# Fitting a nanobody to a phage protein

The target is a phage protein, or possibly one domain of it: MSEPVDIDNDEEEFAENTLIEAIENQIANDNPPAAKATFNKLTLVGYEREEILNLMAHVLAVEIDAILEEDRAFDTQWYEAALRALPELPPEKQ

The starting binder is a nanobody of 113 residues: DVQLVESGGGLVQPGGSLRLSCAASESLESIAIMAWYRQGPGEQRELVAVIIGETITAYADSVKGRFTISRDNAKNMVYLLMSNLRPEDTAVYYCNRNGRSPWGQGTQVTVSS

The two are predicted to dock like this:
Amino acid sequence: MSEPVDIDNDEEEFAENTLIEAIENQIANDNPPAAKATFNKLTLVGYEREEILNLMAHVLAVEIDAILEEDRAFDTQWYEAALRALPELPPEKQ
Amino acid sequence: DVQLVESGGGLVQPGGSLRLSCAASESLESIAIMAWYRQGPGEQRELVAVIIGETITAYADSVKGRFTISRDNAKNMVYLLMSNLRPEDTAVYYCNRNGRSPWGQGTQVTVSS
């Protein structure tokens, strides 16, 4: 994933704390189902909460970047699969 | 371009509620990210709430627990349900696709003490 420093407006709207809150909301709501499932799995394996949230936020950021570049709908199937594959991070989509 | 028209603003007492509406000129099914922003007097426009896909949401700290963003793709609408309103929520509220120009006219919310 390239550093977003040179892309002005879109990345300011998805600051790290916004992404983390989005992940927390997904876990709390159990929606999508992969969010709580992934959080529970990584907790059981021994990851700390902050580390898990950062990994999941990375997956969300990859999808958001692709949406903004391709101007397309959210890919729920890809997103859930990528979450379930953690701690293995996805390659950048393209 | 998708045209977005905000409505539902008005004058409300502190503690009151309002529901803002955003009507889209095209199908929202293909639009992954929708958001509400606000701009108070003399302030910069700030993100208030975002919805990504149908279920992924996040909120500014100042409105958490009080505001709810939602979307109804069948009606091509995005909503912001505002409750327990405070004078500092006074602003023009805008619906937008992730901060992209052009911006609509917005809808004025005024919370009087």

The site on the target has a hydrophobic patch, including F14, I64, I67, L68 and F74, and many acidic residues, among them D8, D10, E13, E21 and D71. The nanobody meets it mainly with its three variable loops, CDR1, CDR2 and CDR3. Numbering runs sequentially along each chain and follows no antibody scheme.

All structures here, and all judgments of whether a mutation helps or harms binding, are computed rather than measured. Each variant is made from the best binder so far, called the reference, and compared with it.

## CDR3 and the surface around target L68 and D71

What does S30->V/R100->M do, given that binder S30 only grazes target R72 and A73, while R100 forms a salt bridge with target D71? It is predicted to diminish binding. V30 stays peripheral, M100 finds no lasting partner, and binder D61 sits near the like charge of target E21. Losing a positive charge beside an acidic surface is the likely cost.

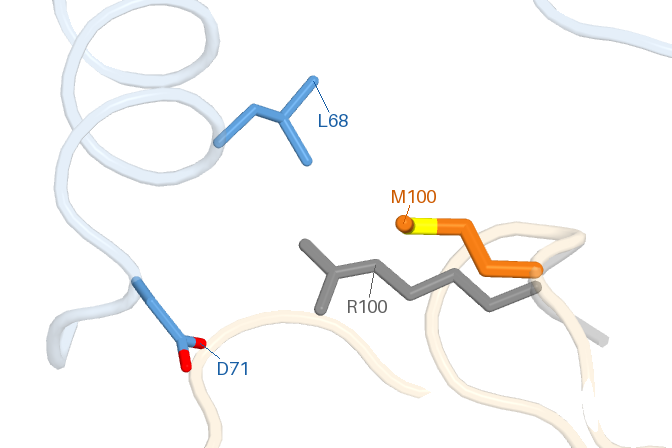
R100->M beside target L68 and D71, with the old side chain gray, the new one orange and target residues blue. Dashes in these pictures mark polar contacts in a single prediction; the text counts only contacts that most of the models share.

Binder N98 rests against target F14, and G99 just brushes target N9. How does N98->V/G99->R fare? The calculation favors it, and it becomes the reference. V98 touches target E13 and F14, R99 takes over target L68 from binder I33, and binder L47 reaches E13. Valine probably suits the aromatic ring better than a polar amide does, though either mutation could supply the gain.

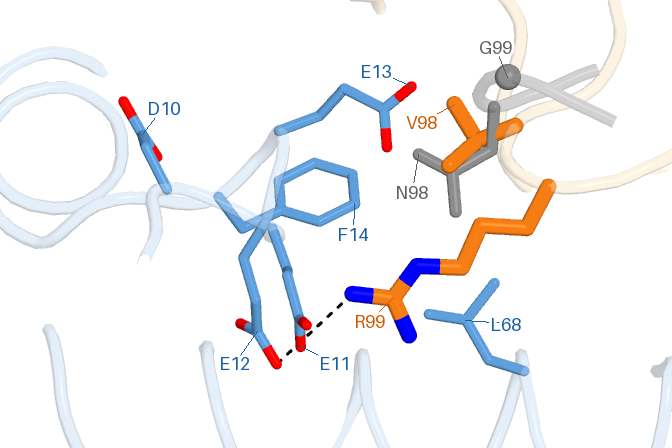
N98->V/G99->R with target D10 through F14 and L68.

What follows from I52->L/R97->N/R100->D, where I52 touches target F14, I64 and F74, and both arginines pair with target D71? The variant is far less likely to bind, by the model. L52 keeps I64 and F74, but N97 and D100 hold nothing steadily, and binder R99 leaves target L68 for D71. That replacement salt bridge seems too little to offset removing two arginines and adding an acid.

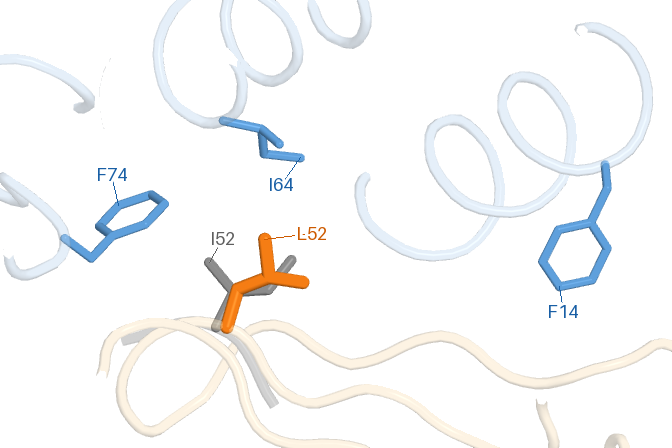
I52->L among target F14, I64 and F74.

## CDR2 and CDR3, from target N31 to F14

Binder S30 lies at the fringe near target R72 and A73, and T55 leans on target N31. What comes of S30->G/T55->V? The pair is predicted to boost binding, and both mutations are carried forward. Each new residue has the same neighbors as the old one, so the contacts do not explain the gain.

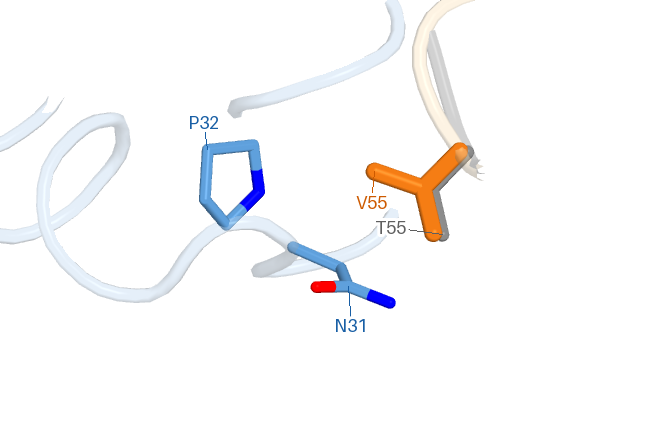
T55->V next to target N31 and P32.

And V50->L/E54->D/R99->P, when V50 and E54 now have no stable contact and R99 lies against target L68? This is predicted to stabilize the complex, and all three mutations enter the reference. L50 reaches target F14, P99 keeps L68, and D54 remains unengaged. Binder V98 gains target D10, while R100 forms salt bridges with target D10 and E13. Plausibly the longer leucine fills a gap while proline shapes CDR3 to face those acids.

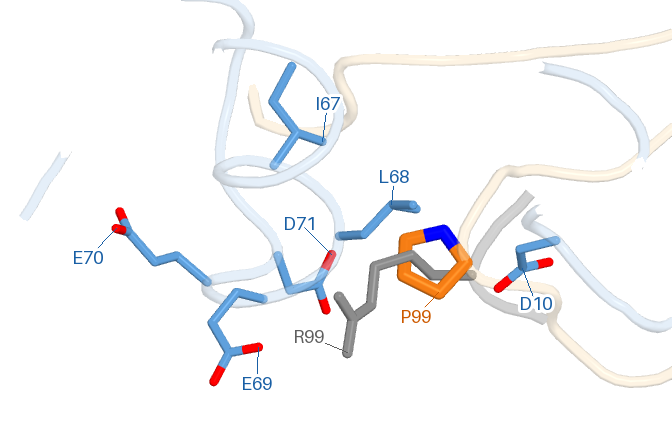
R99->P with target D10 and I67 through D71.

Binder P99 now touches target L68, and R100 adds to its salt bridges by lying along target D8 and hydrogen bonding to its backbone. What happens with P99->S/R100->T? The calculation strongly disfavors it. Neither new residue keeps hold of the target, and binder V98 loses target D10, although I52 gains target I64. Short hydroxyl side chains apparently replace neither proline's ring nor arginine's reach and charge.

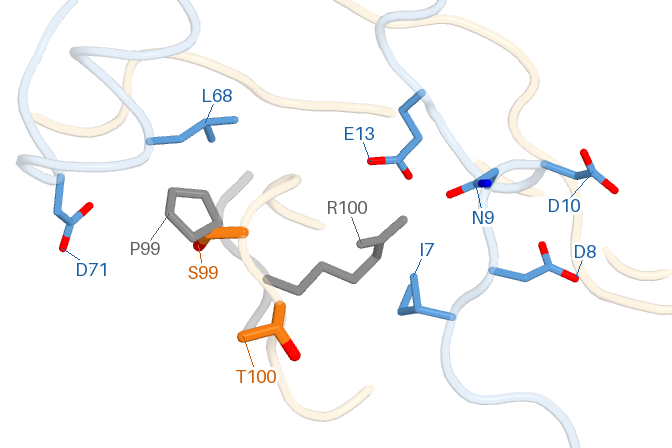
P99->S/R100->T with target D8, D10, E13, L68 and D71.

How does the interface respond to L50->S/I56->T/P99->D? On the target, L50 touches F14, I56 touches Q26, F74 and Y79, and P99 touches L68. Binding is predicted to diminish sharply, and no reliable arrangement of the complex emerges. Making three nonpolar contact residues more polar probably removes too much hydrophobic surface.

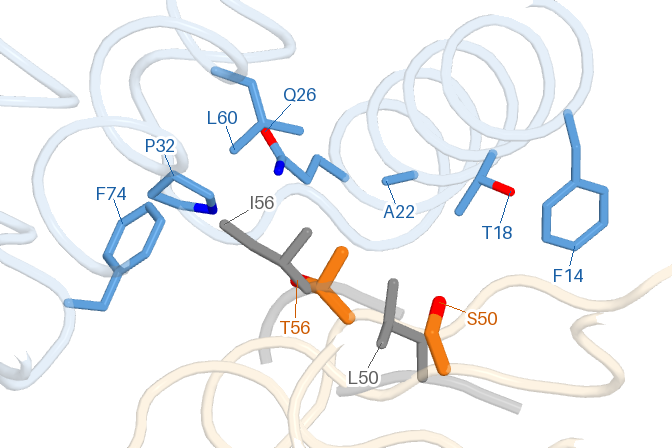
L50->S/I56->T with target F14, T18, Q26 and F74.

## The loops around target F74 and F14

Binder A32 nestles among target I67, A73 and F74, and G53 skims F74. What is the effect of A32->Q/G53->M? It is predicted to destabilize the complex greatly. Q32 hydrogen bonds to the backbone of F74 and M53 leans on that residue, but the nanobody shifts. Binder I33 trades target F14 for F74, and framework Y37 loses its hydrogen bond to target E13. The larger side chains may push the binder out of its seat.

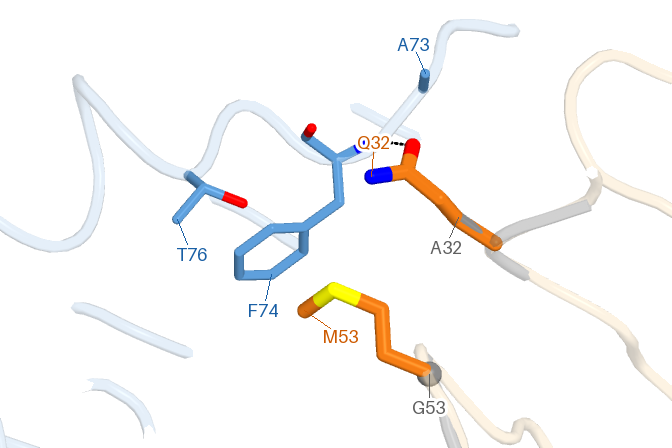
A32->Q/G53->M near target A73, F74 and T76, with the old binder laid onto the new pose.

What about L50->V/V98->N, which restores two starting residues where both current ones touch target F14 and V98 also meets target D10? By the model, binding becomes much less likely. V50 still reaches F14, but N98 only grazes target E13 and L68, and binder Y37 and L47 let go of E13. Binder A58 settles against target E21 and A22. Thinner nonpolar cover around F14 is a reasonable explanation.

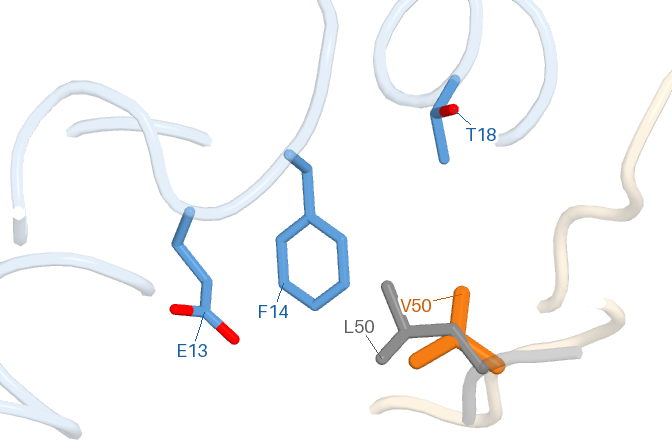
L50->V beside target E13, F14 and T18.

Binder E29 hardly meets target A73, while I56 sits among target Q26, F74 and Y79. Where does E29->W/I56->Y lead? It is heavily disfavored by the calculation, which cannot place the binder with confidence. Tyrosine may be too large for the space isoleucine occupies, though the tryptophan could also contribute.

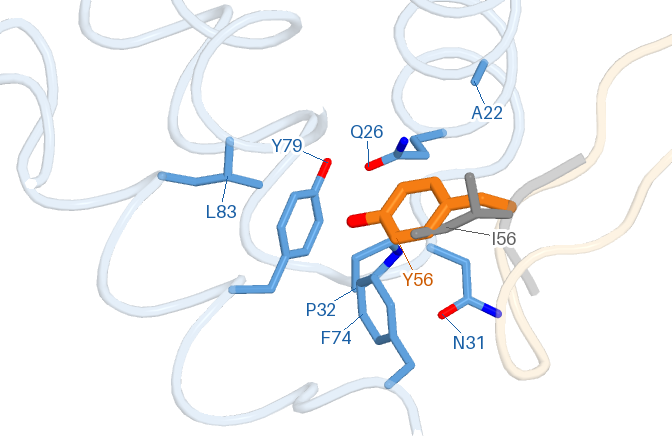
I56->Y near target Q26, F74 and Y79, with the variant laid onto the earlier design's pose.

What changes with V55->G/P99->G, given that V55 touches target N31 and P99 touches target L68? Predicted binding diminishes steeply. Both contacts vanish, and binder Y37 and L47 lose target E13, although I33 gains target I64 and A58 gains target A22. Glycine offers no side chain and frees the backbone, so both loops may become less ordered.

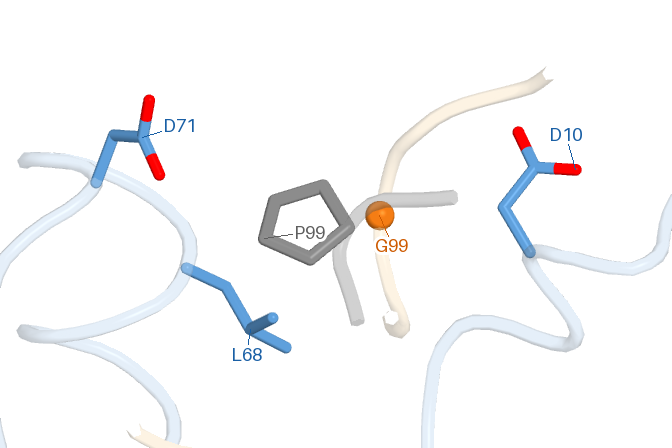
P99->G with target D10, L68 and D71.

With L50 against target F14 and R100 engaging target D8, D10 and E13, how does L50->F/R100->G compare? It is predicted to destabilize the complex. F50 touches target F14 and T18, and other CDR2 residues gain contacts, but G100 has no partner and V98 loses target D10. The added packing may partly compensate for the missing arginine.

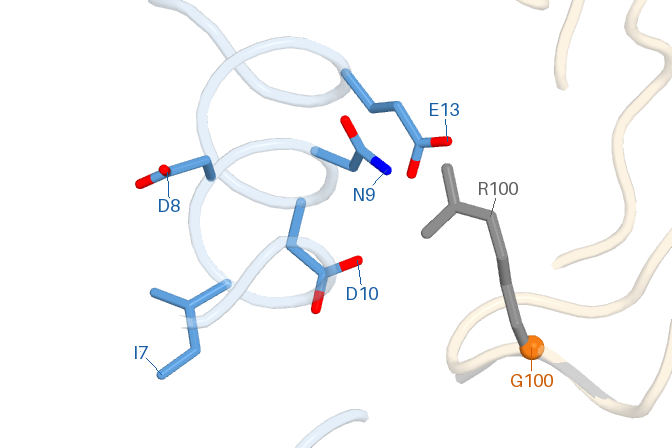
R100->G with target I7 through D10 and E13.

## CDR1 and its neighbors across the site

Binder I33 spans target F14 and I67. G30 is loosely beside target R72 and A73, and A58 lightly brushes target T18, E21, A22 and N25. What does G30->P/I33->Y/A58->L bring? The variant is much less likely to bind, by the model, and has no dependable docked structure. Crowding at 33 or 58 is possible, as is backbone strain from proline.

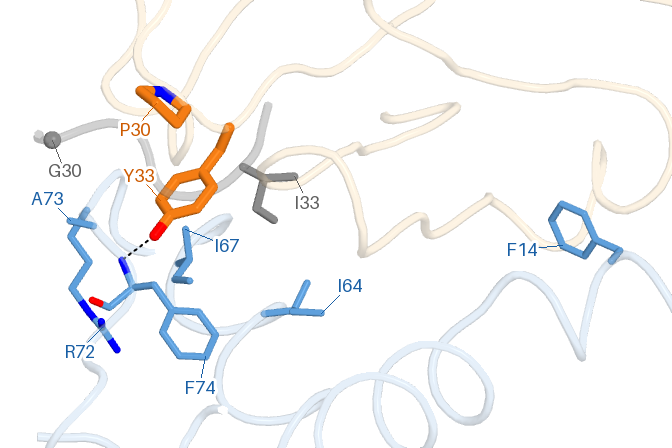
G30->P/I33->Y with target F14, I67, R72, A73 and F74.

How does V98->T/R100->Y do, when V98 touches target D10 and F14, and R100 holds target D8, D10 and E13? The calculation disfavors it by a wide margin. T98 hydrogen bonds to E13 in place of valine's packing, Y100 has no steady partner, and binder I33 loses target I67. The new hydrogen bond seems a poor exchange for nonpolar contact and paired charges.

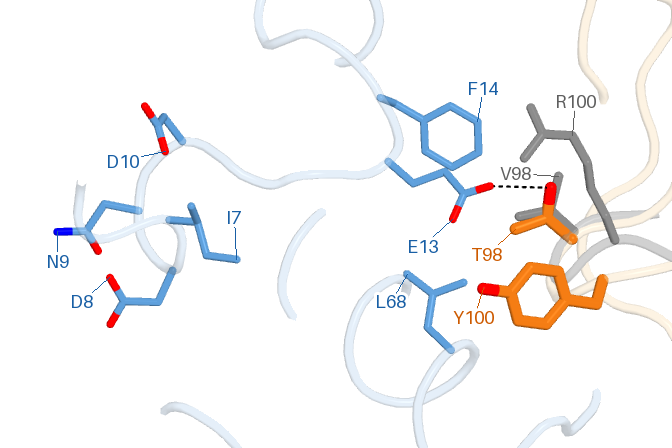
V98->T/R100->Y with target D8, D10, E13 and F14.

Binder A32 touches target I67, A73 and F74, I52 shares F74, and P99 meets target L68. What results from A32->F/I52->D/P99->Q? The complex is predicted to be severely destabilized, and its geometry is uncertain. A bulky ring in alanine's niche and a charge against the hydrophobic patch are both plausible causes, along with the loss of proline.

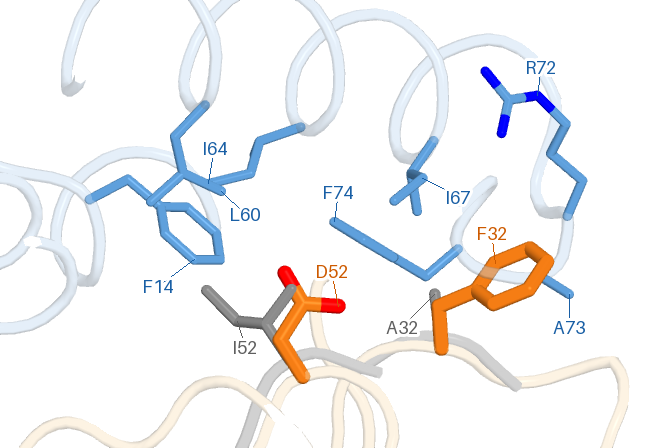
A32->F/I52->D near target I64, I67, A73 and F74, with the variant laid onto the earlier design's pose.

What of I33->R/V55->T, with I33 against target F14 and I67, and V55 against target N31? It is predicted to diminish binding greatly, leaving no trustworthy pose. Earlier references dock with threonine at 55, so suspicion falls mainly on arginine, which would put a charge among hydrophobic residues even though the target is acidic overall.

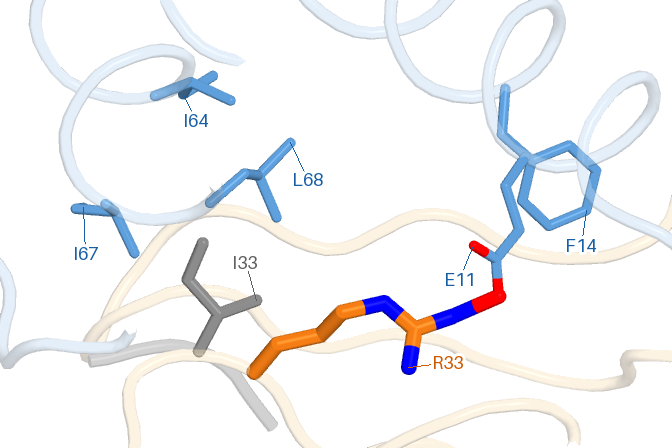
I33->R among target E11, F14, I64, I67 and L68.

Binder A32 contacts target I67, A73 and F74, and V55 contacts target N31. How is A32->P/V55->L received? It is strongly disfavored by the calculation. Leucine keeps N31, but proline retains only I67. Binder I33 gains target L68 and I52 gains target I64, while Y37 and L47 lose target E13. Proline may distort the close fit of CDR1 against F74.

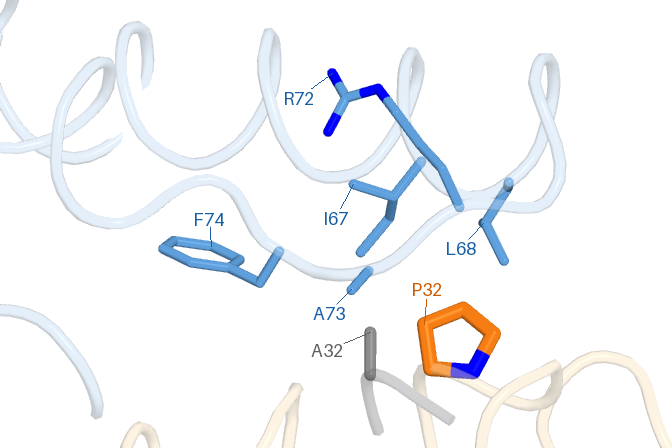
A32->P with target I67, L68, R72, A73 and F74.

## CDR2 beside target F14 and T18

What happens under L50->V/A58->S, where L50 touches target F14 and A58 sits lightly along the target helix from T18 to N25? Binding is far less likely, by the model, and no convincing placement is found. A shorter side chain at 50 and a hydroxyl at 58 may together loosen this face, but there are no contacts to confirm it.

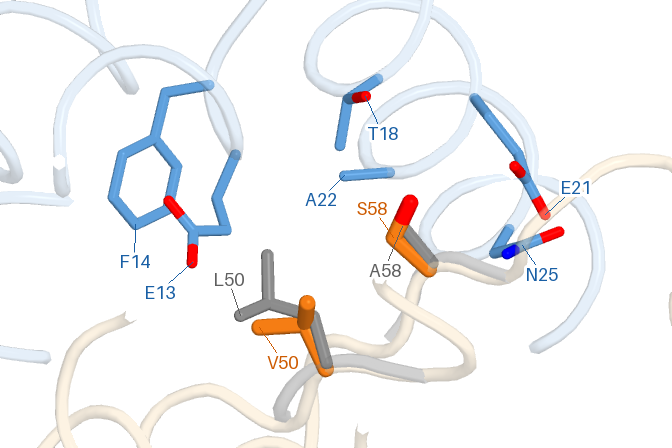
L50->V/A58->S near target F14, T18, E21, A22 and N25, with the variant laid onto the earlier design's pose.

And L50->V/R97->S, with L50 on target F14 and R97 in a salt bridge with target D71? This is predicted to diminish binding. V50 merely grazes target T18, S97 has no lasting contact, and binder I33 loses target I67 as A58 gains target E21 and A22. Lost packing and the lost salt bridge probably share the cost.

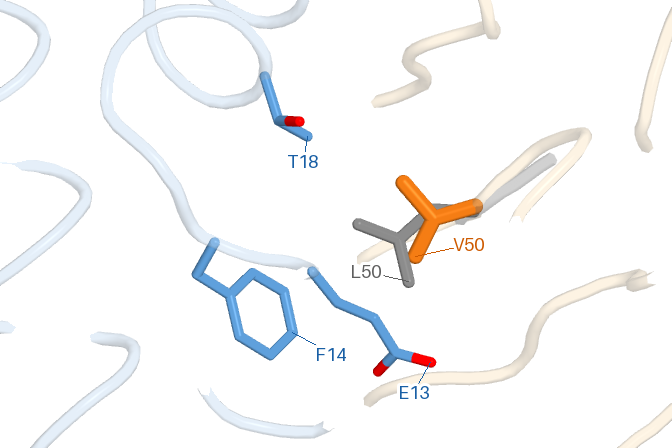
L50->V with target E13, F14 and T18.

## The whole interface

The best design carries S30->G/V50->L/E54->D/T55->V/N98->V/G99->P and is far more likely to bind than the starting nanobody, by the model, with a confidently predicted interface.

Its sequence is: DVQLVESGGGLVQPGGSLRLSCAASESLEGIAIMAWYRQGPGEQRELVALIIGDVITAYADSVKGRFTISRDNAKNMVYLLMSNLRPEDTAVYYCNRVPRSPWGQGTQVTVSS

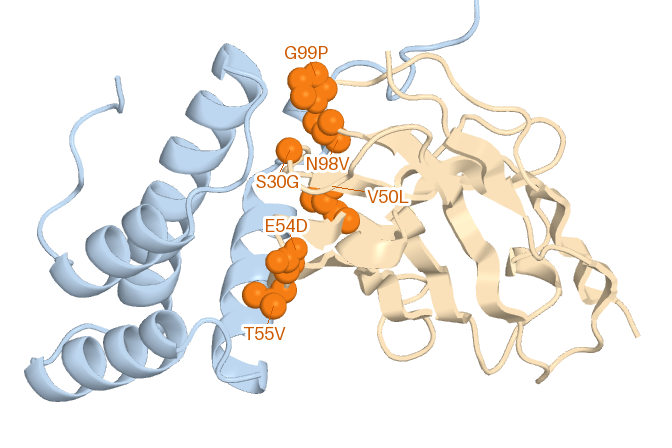
The final complex, with the target pale blue, the binder pale orange and side chains that differ from the start as orange spheres.

What, then, does this target want from a binder? Every variant combines mutations, so the preferences of single positions are inferences. The predictions favor a closely fitted nonpolar center: small A32 against target I67, A73 and F74; aliphatic I33, L50 and V98 around target F14; I52 and I56 on target F74; and P99 on target L68. At the edge, V55 covers target N31.

Around that center they favor long, positive side chains facing acids, with R97 at target D71, R100 at target D8, D10 and E13, and K64 at target E21. Binder Y37 and W103 add hydrogen bonds to target E13 and D8, while T57 and Y59 make backbone hydrogen bonds to target N25 and E21.

The predictions disfavor variants that remove the arginines at 97 or 100, add bulk at 32, 33 or 56, put polar or charged groups into the nonpolar center, shorten L50, or exchange P99 for a flexible or polar residue.